The starting design was a nanobody of 118 residues, set against the helices of 4a-hydroxytetrahydrobiopterin dehydratase from Flavobacteriales with all three of its CDR loops touching the target. Effects on binding were inferred from computed models of the complex, so neither the structures nor the outcomes were measured. Numbering runs sequentially along each chain and follows no antibody scheme.

Target: MISWKVKNDYLVKTFELSSFTECVDLLNEVTDIAEELQHHPDVSIKDYKYITFKLRTHDADAVTDQDWQLAKAIDDLQRSLS

Starting nanobody: QVQLVEYGGGSVQAGGYLRLSCVASGSIFRLHVMGWYRQAPGKERELVASIFRRGITKYADSVKGRFTISRDNAKNTVYLQMNSLKPEDTAVYYCAAVTFVYGSKEYWGQGTQVTVSS

In silico complex, binder last:
């Protein structure tokens, strides 16, 4: 399992999925978590099957425990989807 | 404290139908996954169907085309429409729910008996 990496004050992970639809499906389910936590990722989808989440706490201008909390929730959600 | 309560179990003849429902109460967090598991005597508990908050579904191969899972997010309720029931569907059916916020947590109902007679 690829782990989250800290890069340039962001917590970053790219998921390789089976399709563009699966990337959109994962993003849709993450939306509920992000709204519930009031903590939102930057998101990109590239080459139809790669979705990247970049997490940062803007008020702190850094990665914080809130970012790690969101990261764990995304990992657990993806595990349930797959 | 999250509580899940199952409704709609009972006895039916083969070829019949039942509709299960499960109402979750006491959750201040969204239930990201809701679903149904079953356990027949002498067998391990198995996933029957699950549904994510945005509507993604999964089904066991043995129930595909016969069972339909749905949920009502406003009521924190999950449903299982069971059509074309077979004696092999006889089991205790358990409602389950999962949250991923503030750590992953699983919640389980007490189960409801479904009995399908030949």

One side of the target site was acidic, with Glu29, Asp32 and Glu36 facing the binder's CDR1 and CDR2, including its Arg30, Arg53 and Arg54. Alongside lay a hydrophobic strip formed by target Ile33, Leu37, Ala73, Leu77 and Leu81. The binder covered this with Phe52 from CDR2 and Phe100, Val101 and Tyr102 from CDR3, while its Lys58 reached the backbone at the target's C-terminus.

The first step was F52V, in CDR2, where the phenylalanine lay against target Glu29, Leu77, Ser80 and Leu81. Predicted binding was essentially unchanged, and the starting sequence remained the working design. Valine reached only Glu29 and Leu81, but a smaller hydrophobic group apparently sufficed.

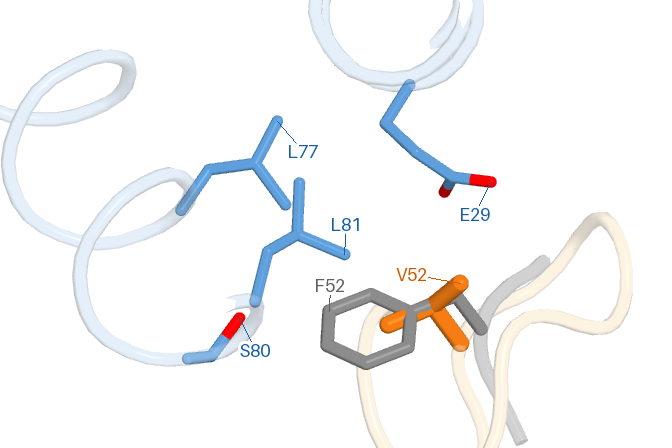
F52V beside target Glu29, Leu77, Ser80 and Leu81, with the old side chain in gray, the new one in orange and target residues in blue. These views use one predicted model apiece and draw its polar contacts as dashes; the description keeps to bonds found in a majority of the models.

Y102L replaced a CDR3 tyrosine that rested on target Leu37 and Gln69. The model saw little difference in binding, and tyrosine stayed. Leucine made no steady contact with the target, suggesting that the ring's contacts mattered little at this stage.

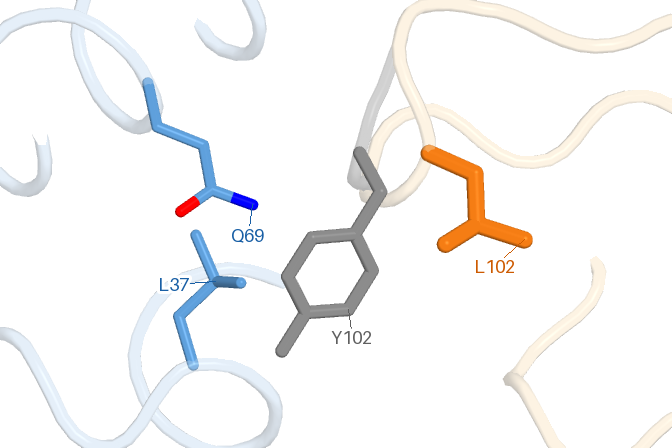
Y102L near target Leu37 and Gln69.

Next door, V101A trimmed a valine that touched target Glu36 and Leu37. This was predicted to boost binding, and it entered the working design. Alanine kept both contacts and added a backbone hydrogen bond to target Gln69, while binder Tyr102 traded Gln69 for Glu36. Removing the branched side chain probably let the loop settle closer.

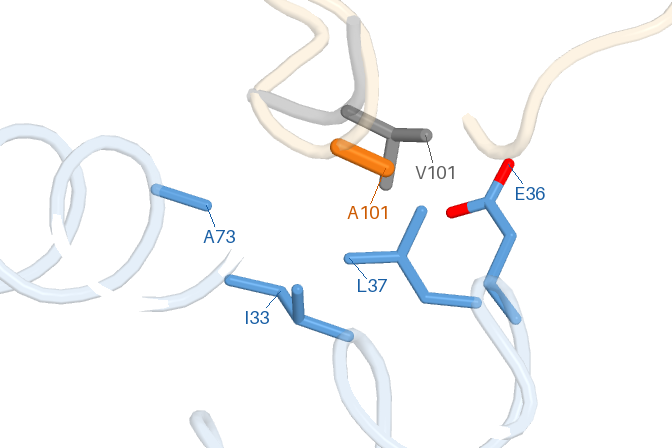
V101A among target Ile33, Glu36, Leu37 and Ala73.

F52N returned to the phenylalanine over target Glu29, Leu77, Ser80 and Leu81. The variant was far less likely to bind, by the model, and was dropped. No reliable pose emerged. Since valine had been tolerated, the likely trouble was a polar amide against the two leucines, more than the loss of size.

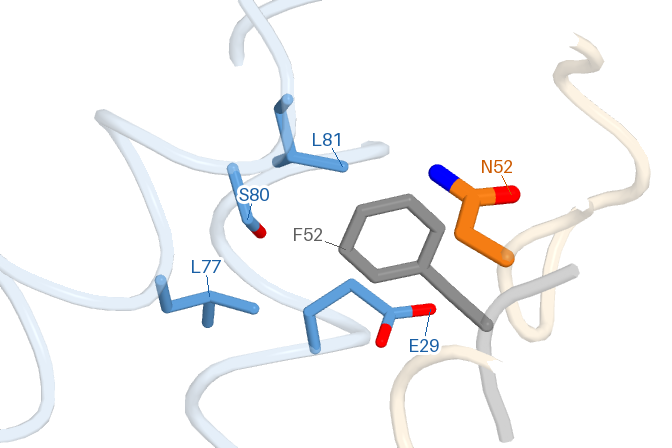
F52N with target Glu29, Leu77, Ser80 and Leu81.

I56T changed a CDR2 isoleucine lying across target Asp25, Glu29 and Leu81. The model predicted a boost in binding, and threonine was carried forward. It kept those contacts and hydrogen-bonded to Glu29 through both side chain and backbone, and the backbone of binder Gly55 joined in. Threonine seems suited to this boundary, offering a hydroxyl to the acid and a methyl to the leucine.

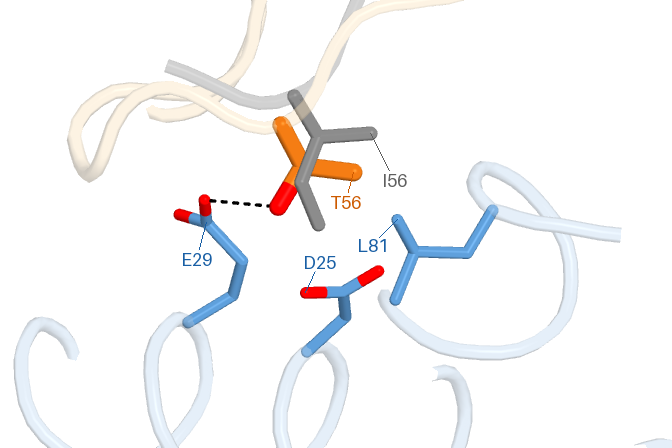
I56T against target Asp25, Glu29 and Leu81.

In CDR1, R30K replaced an arginine that formed a salt bridge with target Asp32 and hydrogen-bonded to its backbone, besides touching Glu36 and bonding to it through its own main chain. The substitution was predicted to diminish binding and was not kept. Lysine held on to Glu36 but lost both links to Asp32, so in this setting charge alone apparently could not replace arginine's longer reach.

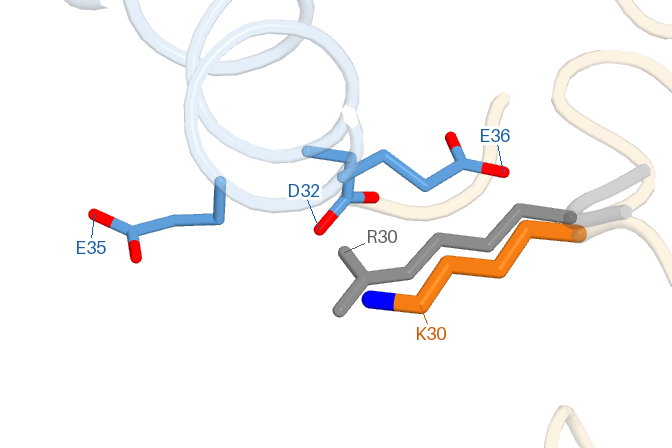
R30K near target Asp32, Glu35 and Glu36.

R30Y put an aromatic ring in place of the same arginine, between target Asp32 and Glu36. Predicted binding fell sharply, and arginine stayed. Tyrosine leaned on both acids without a salt bridge or hydrogen bond, probably a poor exchange on such a charged surface.

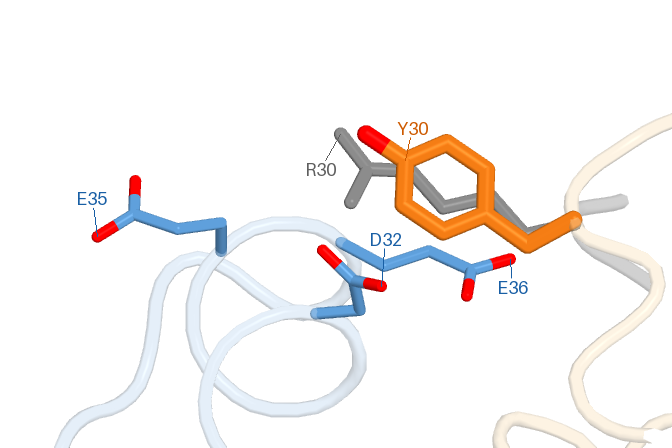
R30Y near target Asp32, Glu35 and Glu36.

Y102F removed the hydroxyl from the tyrosine that now lay on target Glu36 and Leu37. By the model, this variant was less likely to bind, and it was set aside. Phenylalanine touched the same residues, so the contacts do not explain the loss.

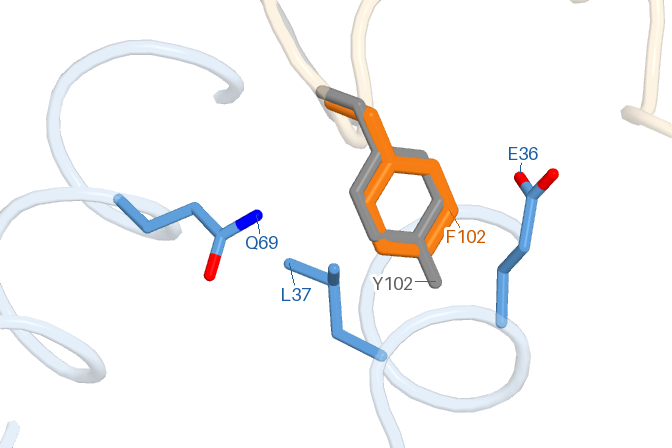
Y102F with target Glu36, Leu37 and Gln69.

The next step combined F29S+H32N+F52Y+R53S. In CDR1, Phe29 only grazed target Glu36, while His32 hydrogen-bonded to it and rested on Ile33. In CDR2, Phe52 covered its patch around target Leu77 and Leu81, and Arg53 had a salt bridge to Asp32 and a backbone bond to Glu29. Together the substitutions were predicted to boost binding, and all four joined the working design.

Binder Ser29 now hydrogen-bonded to target Glu36, while Asn32 kept only the contact with Ile33. Binder Tyr52 preserved the ring's packing and added hydrogen bonds to target Ser80 and to the backbone of Ser80 and Leu81. Binder Ser53 kept the backbone bond and replaced the salt bridge with a hydrogen bond. Meanwhile, binder Arg30 lost its hold on target Glu36 and on the Asp32 backbone. The new hydroxyl bonds plausibly outweighed these losses, but no single substitution can take the credit.

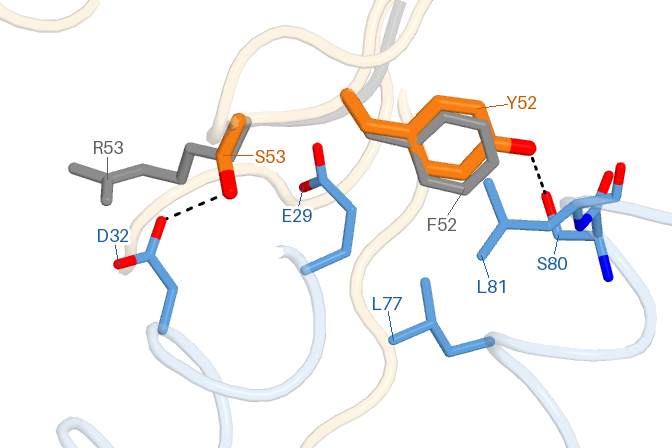
F52Y and R53S with target Glu29, Asp32, Leu77, Ser80 and Leu81.

S53R+T56D+F100R+Y102R introduced charges in two loops. Binder Ser53 and Thr56 had been bonding to target Asp32 and Glu29, Phe100 lay on Ile33, Ala73, Asp76, Leu77 and Ser80, and Tyr102 on Glu36 and Leu37. The set was predicted to diminish binding greatly and was discarded. The model found no convincing placement. An aspartate beside target Glu29 and an arginine on the hydrophobic strip are both suspects, though their effects cannot be separated.

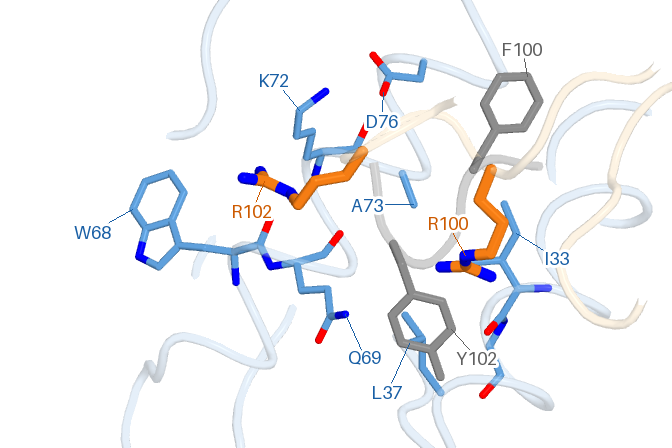
F100R and Y102R, laid onto the earlier design's pose, near target Ile33, Leu37, Gln69, Ala73 and Asp76.

Y102G removed the whole side chain that rested on target Glu36 and Leu37. The result was much less likely to bind, by the model, and tyrosine was retained. Glycine barely brushed Leu37 and Gln69. Leucine had managed without steady contacts in an earlier background, so added loop flexibility may have mattered as well as lost packing.

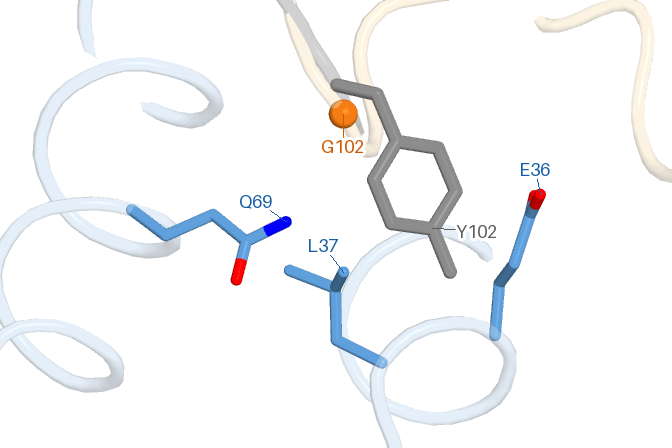
Y102G near target Glu36, Leu37 and Gln69.

R54N altered a CDR2 arginine that stretched along target Asn28, Glu29, Thr31 and Asp32, with a backbone bond to Glu29 and a salt bridge to Asp32. Predicted binding dropped steeply, and the working design stood. The variant had no dependable pose, presumably because a short, neutral side chain could supply neither the charge nor the long contact surface.

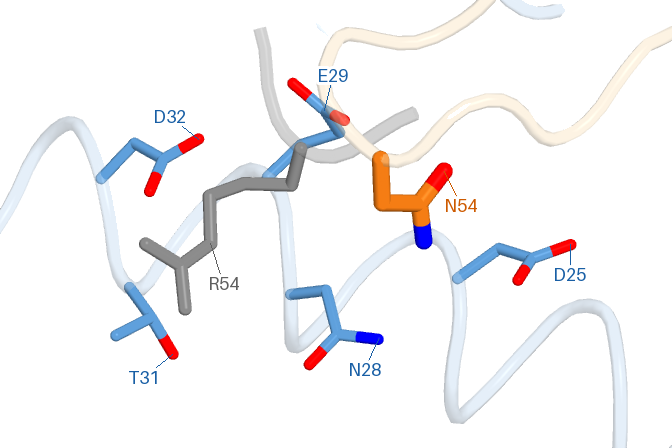
R54N with target Asp25, Asn28, Glu29, Thr31 and Asp32.

F100L exchanged the CDR3 ring seated among target Ile33, Ala73, Asp76, Leu77 and Ser80. The model predicted greatly diminished binding, so phenylalanine stayed. Leucine reached only Ile33, Ala73 and Leu77, and the nanobody shifted. Some new hydrogen bonds formed, but binder Tyr52 left target Leu77 and binder Ser29 let go of Glu36. The broad ring probably set the position of the whole interface.

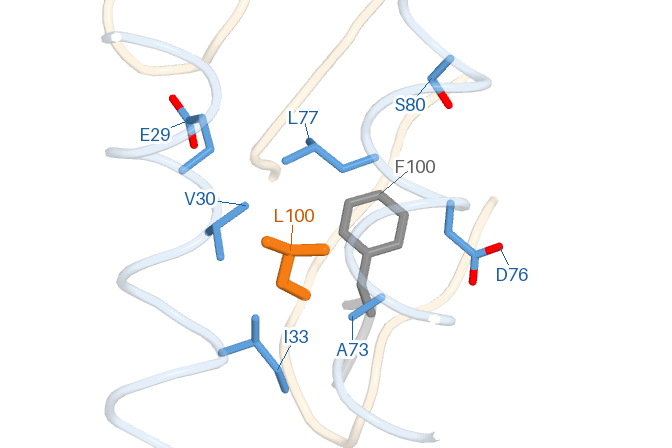
F100L among target Ile33, Ala73, Asp76, Leu77 and Ser80.

A101Y enlarged the alanine that touched target Glu36 and Leu37 and bonded through its backbone to Gln69. This was less likely to bind, by the model, and was not adopted. Tyrosine lay on Ile33 and Glu36 instead and the Gln69 bond vanished, while binder Phe100 lost target Ile33. The ring appears to have crowded its neighbour.

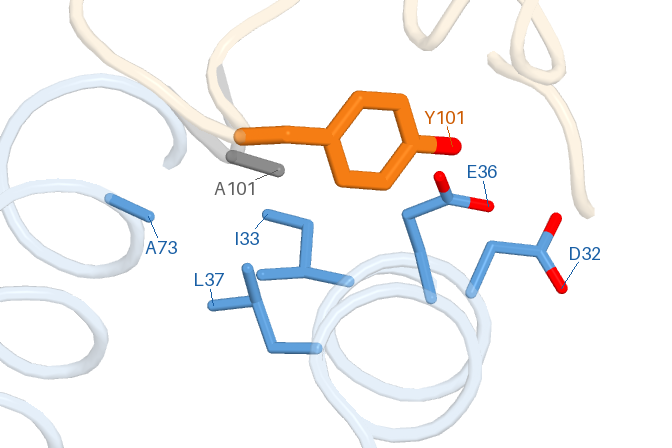
A101Y with target Asp32, Ile33, Glu36, Leu37 and Ala73.

S53N changed the serine that hydrogen-bonded to target Asp32 and, through its backbone, to Glu29. Binding was predicted to diminish, and serine remained. Asparagine kept both bonds and added packing on Asp32, but binder Ser29 lost target Glu36 and binder Thr56 lost Leu81. The local gain may have come at the expense of fit elsewhere.

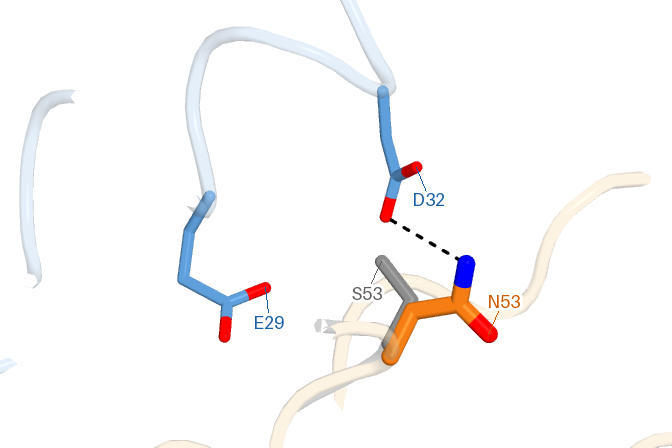
S53N beside target Glu29 and Asp32.

N32G+T56A+F100L+S104L spanned all three loops. Binder Asn32 had touched target Ile33, Thr56 had held Glu29 and Leu81, Phe100 had occupied the hydrophobic strip, and Ser104 had hydrogen-bonded to Asp76. The combination was far less likely to bind, by the model, and was rejected. It yielded no trustworthy pose. F100L had been costly alone, so the part played by the others, including the two lost hydroxyls, is unknown.

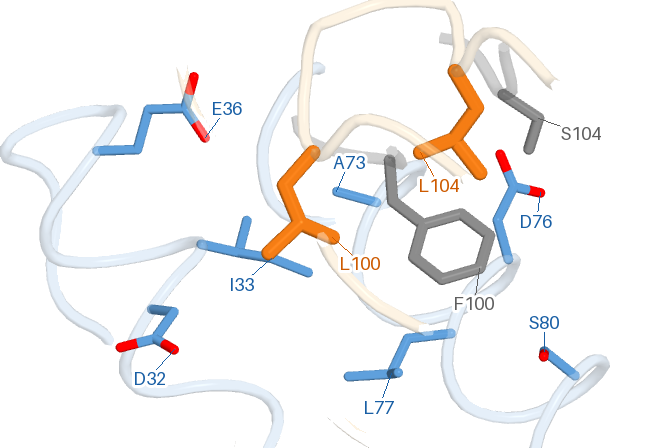
F100L and S104L, laid onto the earlier design's pose, near target Ile33, Ala73, Asp76, Leu77 and Ser80.

R30K was then tried in the newer background, where the arginine only packed against target Asp32 and formed a salt bridge with it. Predicted binding hardly moved, and arginine was kept. Lysine reproduced both contacts and added a backbone bond to target Glu36. Unlike before, it preserved the salt bridge, which probably explains why the same substitution fared differently.

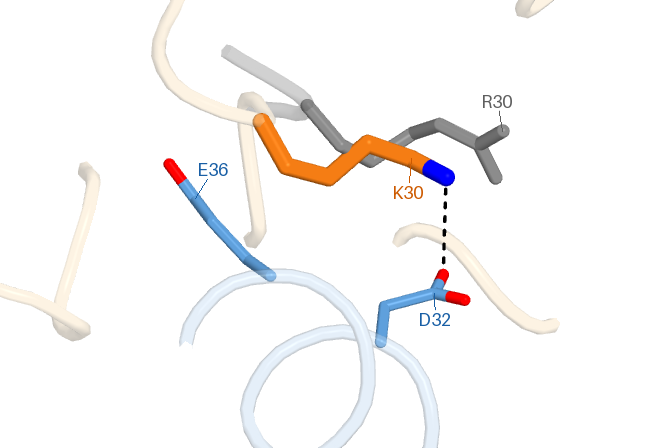
R30K with target Asp32 and Glu36.

Y102S put a small polar residue in place of the tyrosine on target Glu36 and Leu37. The model predicted diminished binding, and the working design was unchanged. Serine only skimmed target Gln69, so a hydroxyl without the ring was apparently not enough.

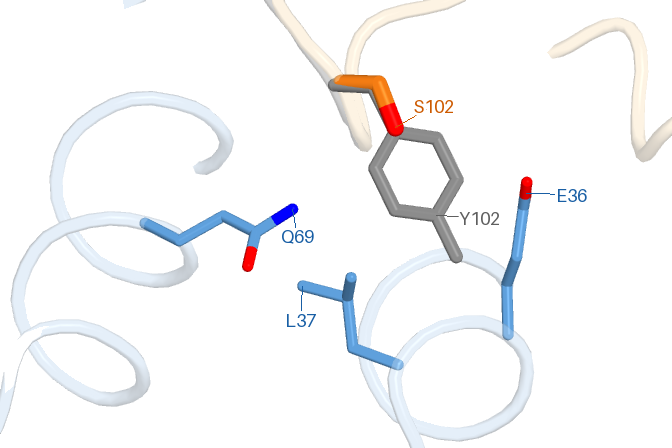
Y102S near target Glu36, Leu37 and Gln69.

A101P replaced the alanine tucked against target Glu36 and Leu37, with its backbone bond to Gln69. Proline made the design much less likely to bind, by the model, and was not kept. It touched only Leu37, and binder Ser29 lost target Glu36, although binder Arg30 gained a salt bridge there. Proline's rigid backbone, which lacks an amide hydrogen, was probably incompatible with the loop's approach to target Gln69.

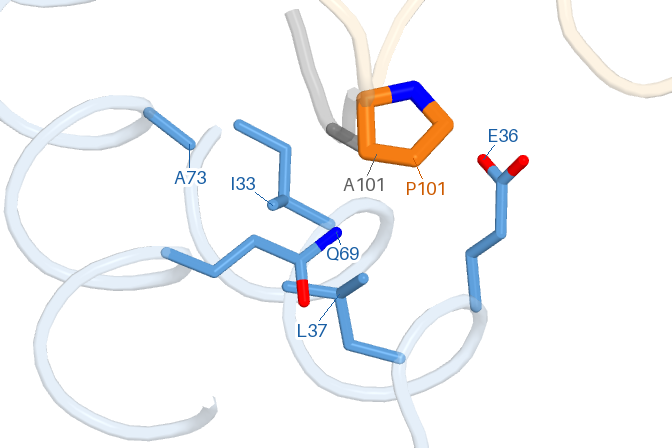
A101P among target Ile33, Glu36, Leu37, Gln69 and Ala73.

The best design overall carried F29S+H32N+F52Y+R53S+I56T+V101A. Its interface was modelled with confidence, and it was predicted to be far more likely to bind than the start.

Final nanobody: QVQLVEYGGGSVQAGGYLRLSCVASGSISRLNVMGWYRQAPGKERELVASIYSRGTTKYADSVKGRFTISRDNAKNTVYLQMNSLKPEDTAVYYCAAVTFAYGSKEYWGQGTQVTVSS

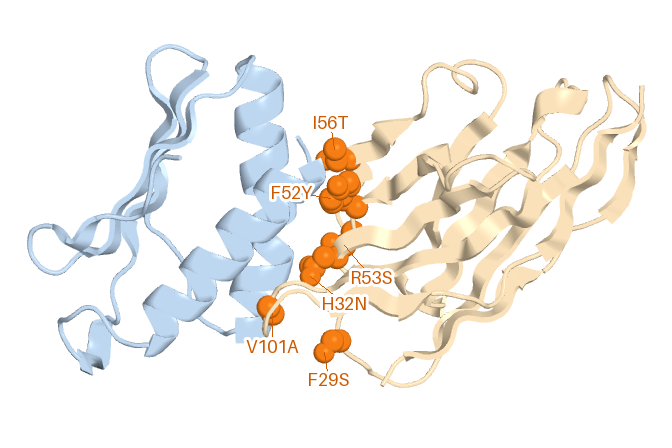
The final complex, with the target in pale blue, the binder in pale orange and the side chains that differ from the start as orange spheres.

The predictions favored a binder with two main anchors: the ring of Phe100 on target Ile33, Ala73 and Leu77, and Arg54 lying along the acidic helix to pair with Asp32. Binder position 30 did best with a positive side chain able to reach that same aspartate. Position 52 needed hydrophobic character over target Leu81, with tyrosine also offering hydrogen bonds at the helix end. Small hydroxyl residues suited the acidic surface, most clearly Thr56 against target Glu29, with Ser53 preferred to asparagine and Ser29 supported only as part of a group. In CDR3, the model favored alanine at 101, leaving its backbone free to meet target Gln69, and tyrosine at 102, though leucine was tolerated there early on.

The predictions argued against a small polar residue at binder position 52, an uncharged ring at 30, shortening either anchor, bulk or proline at 101, and glycine, serine or phenylalanine at 102.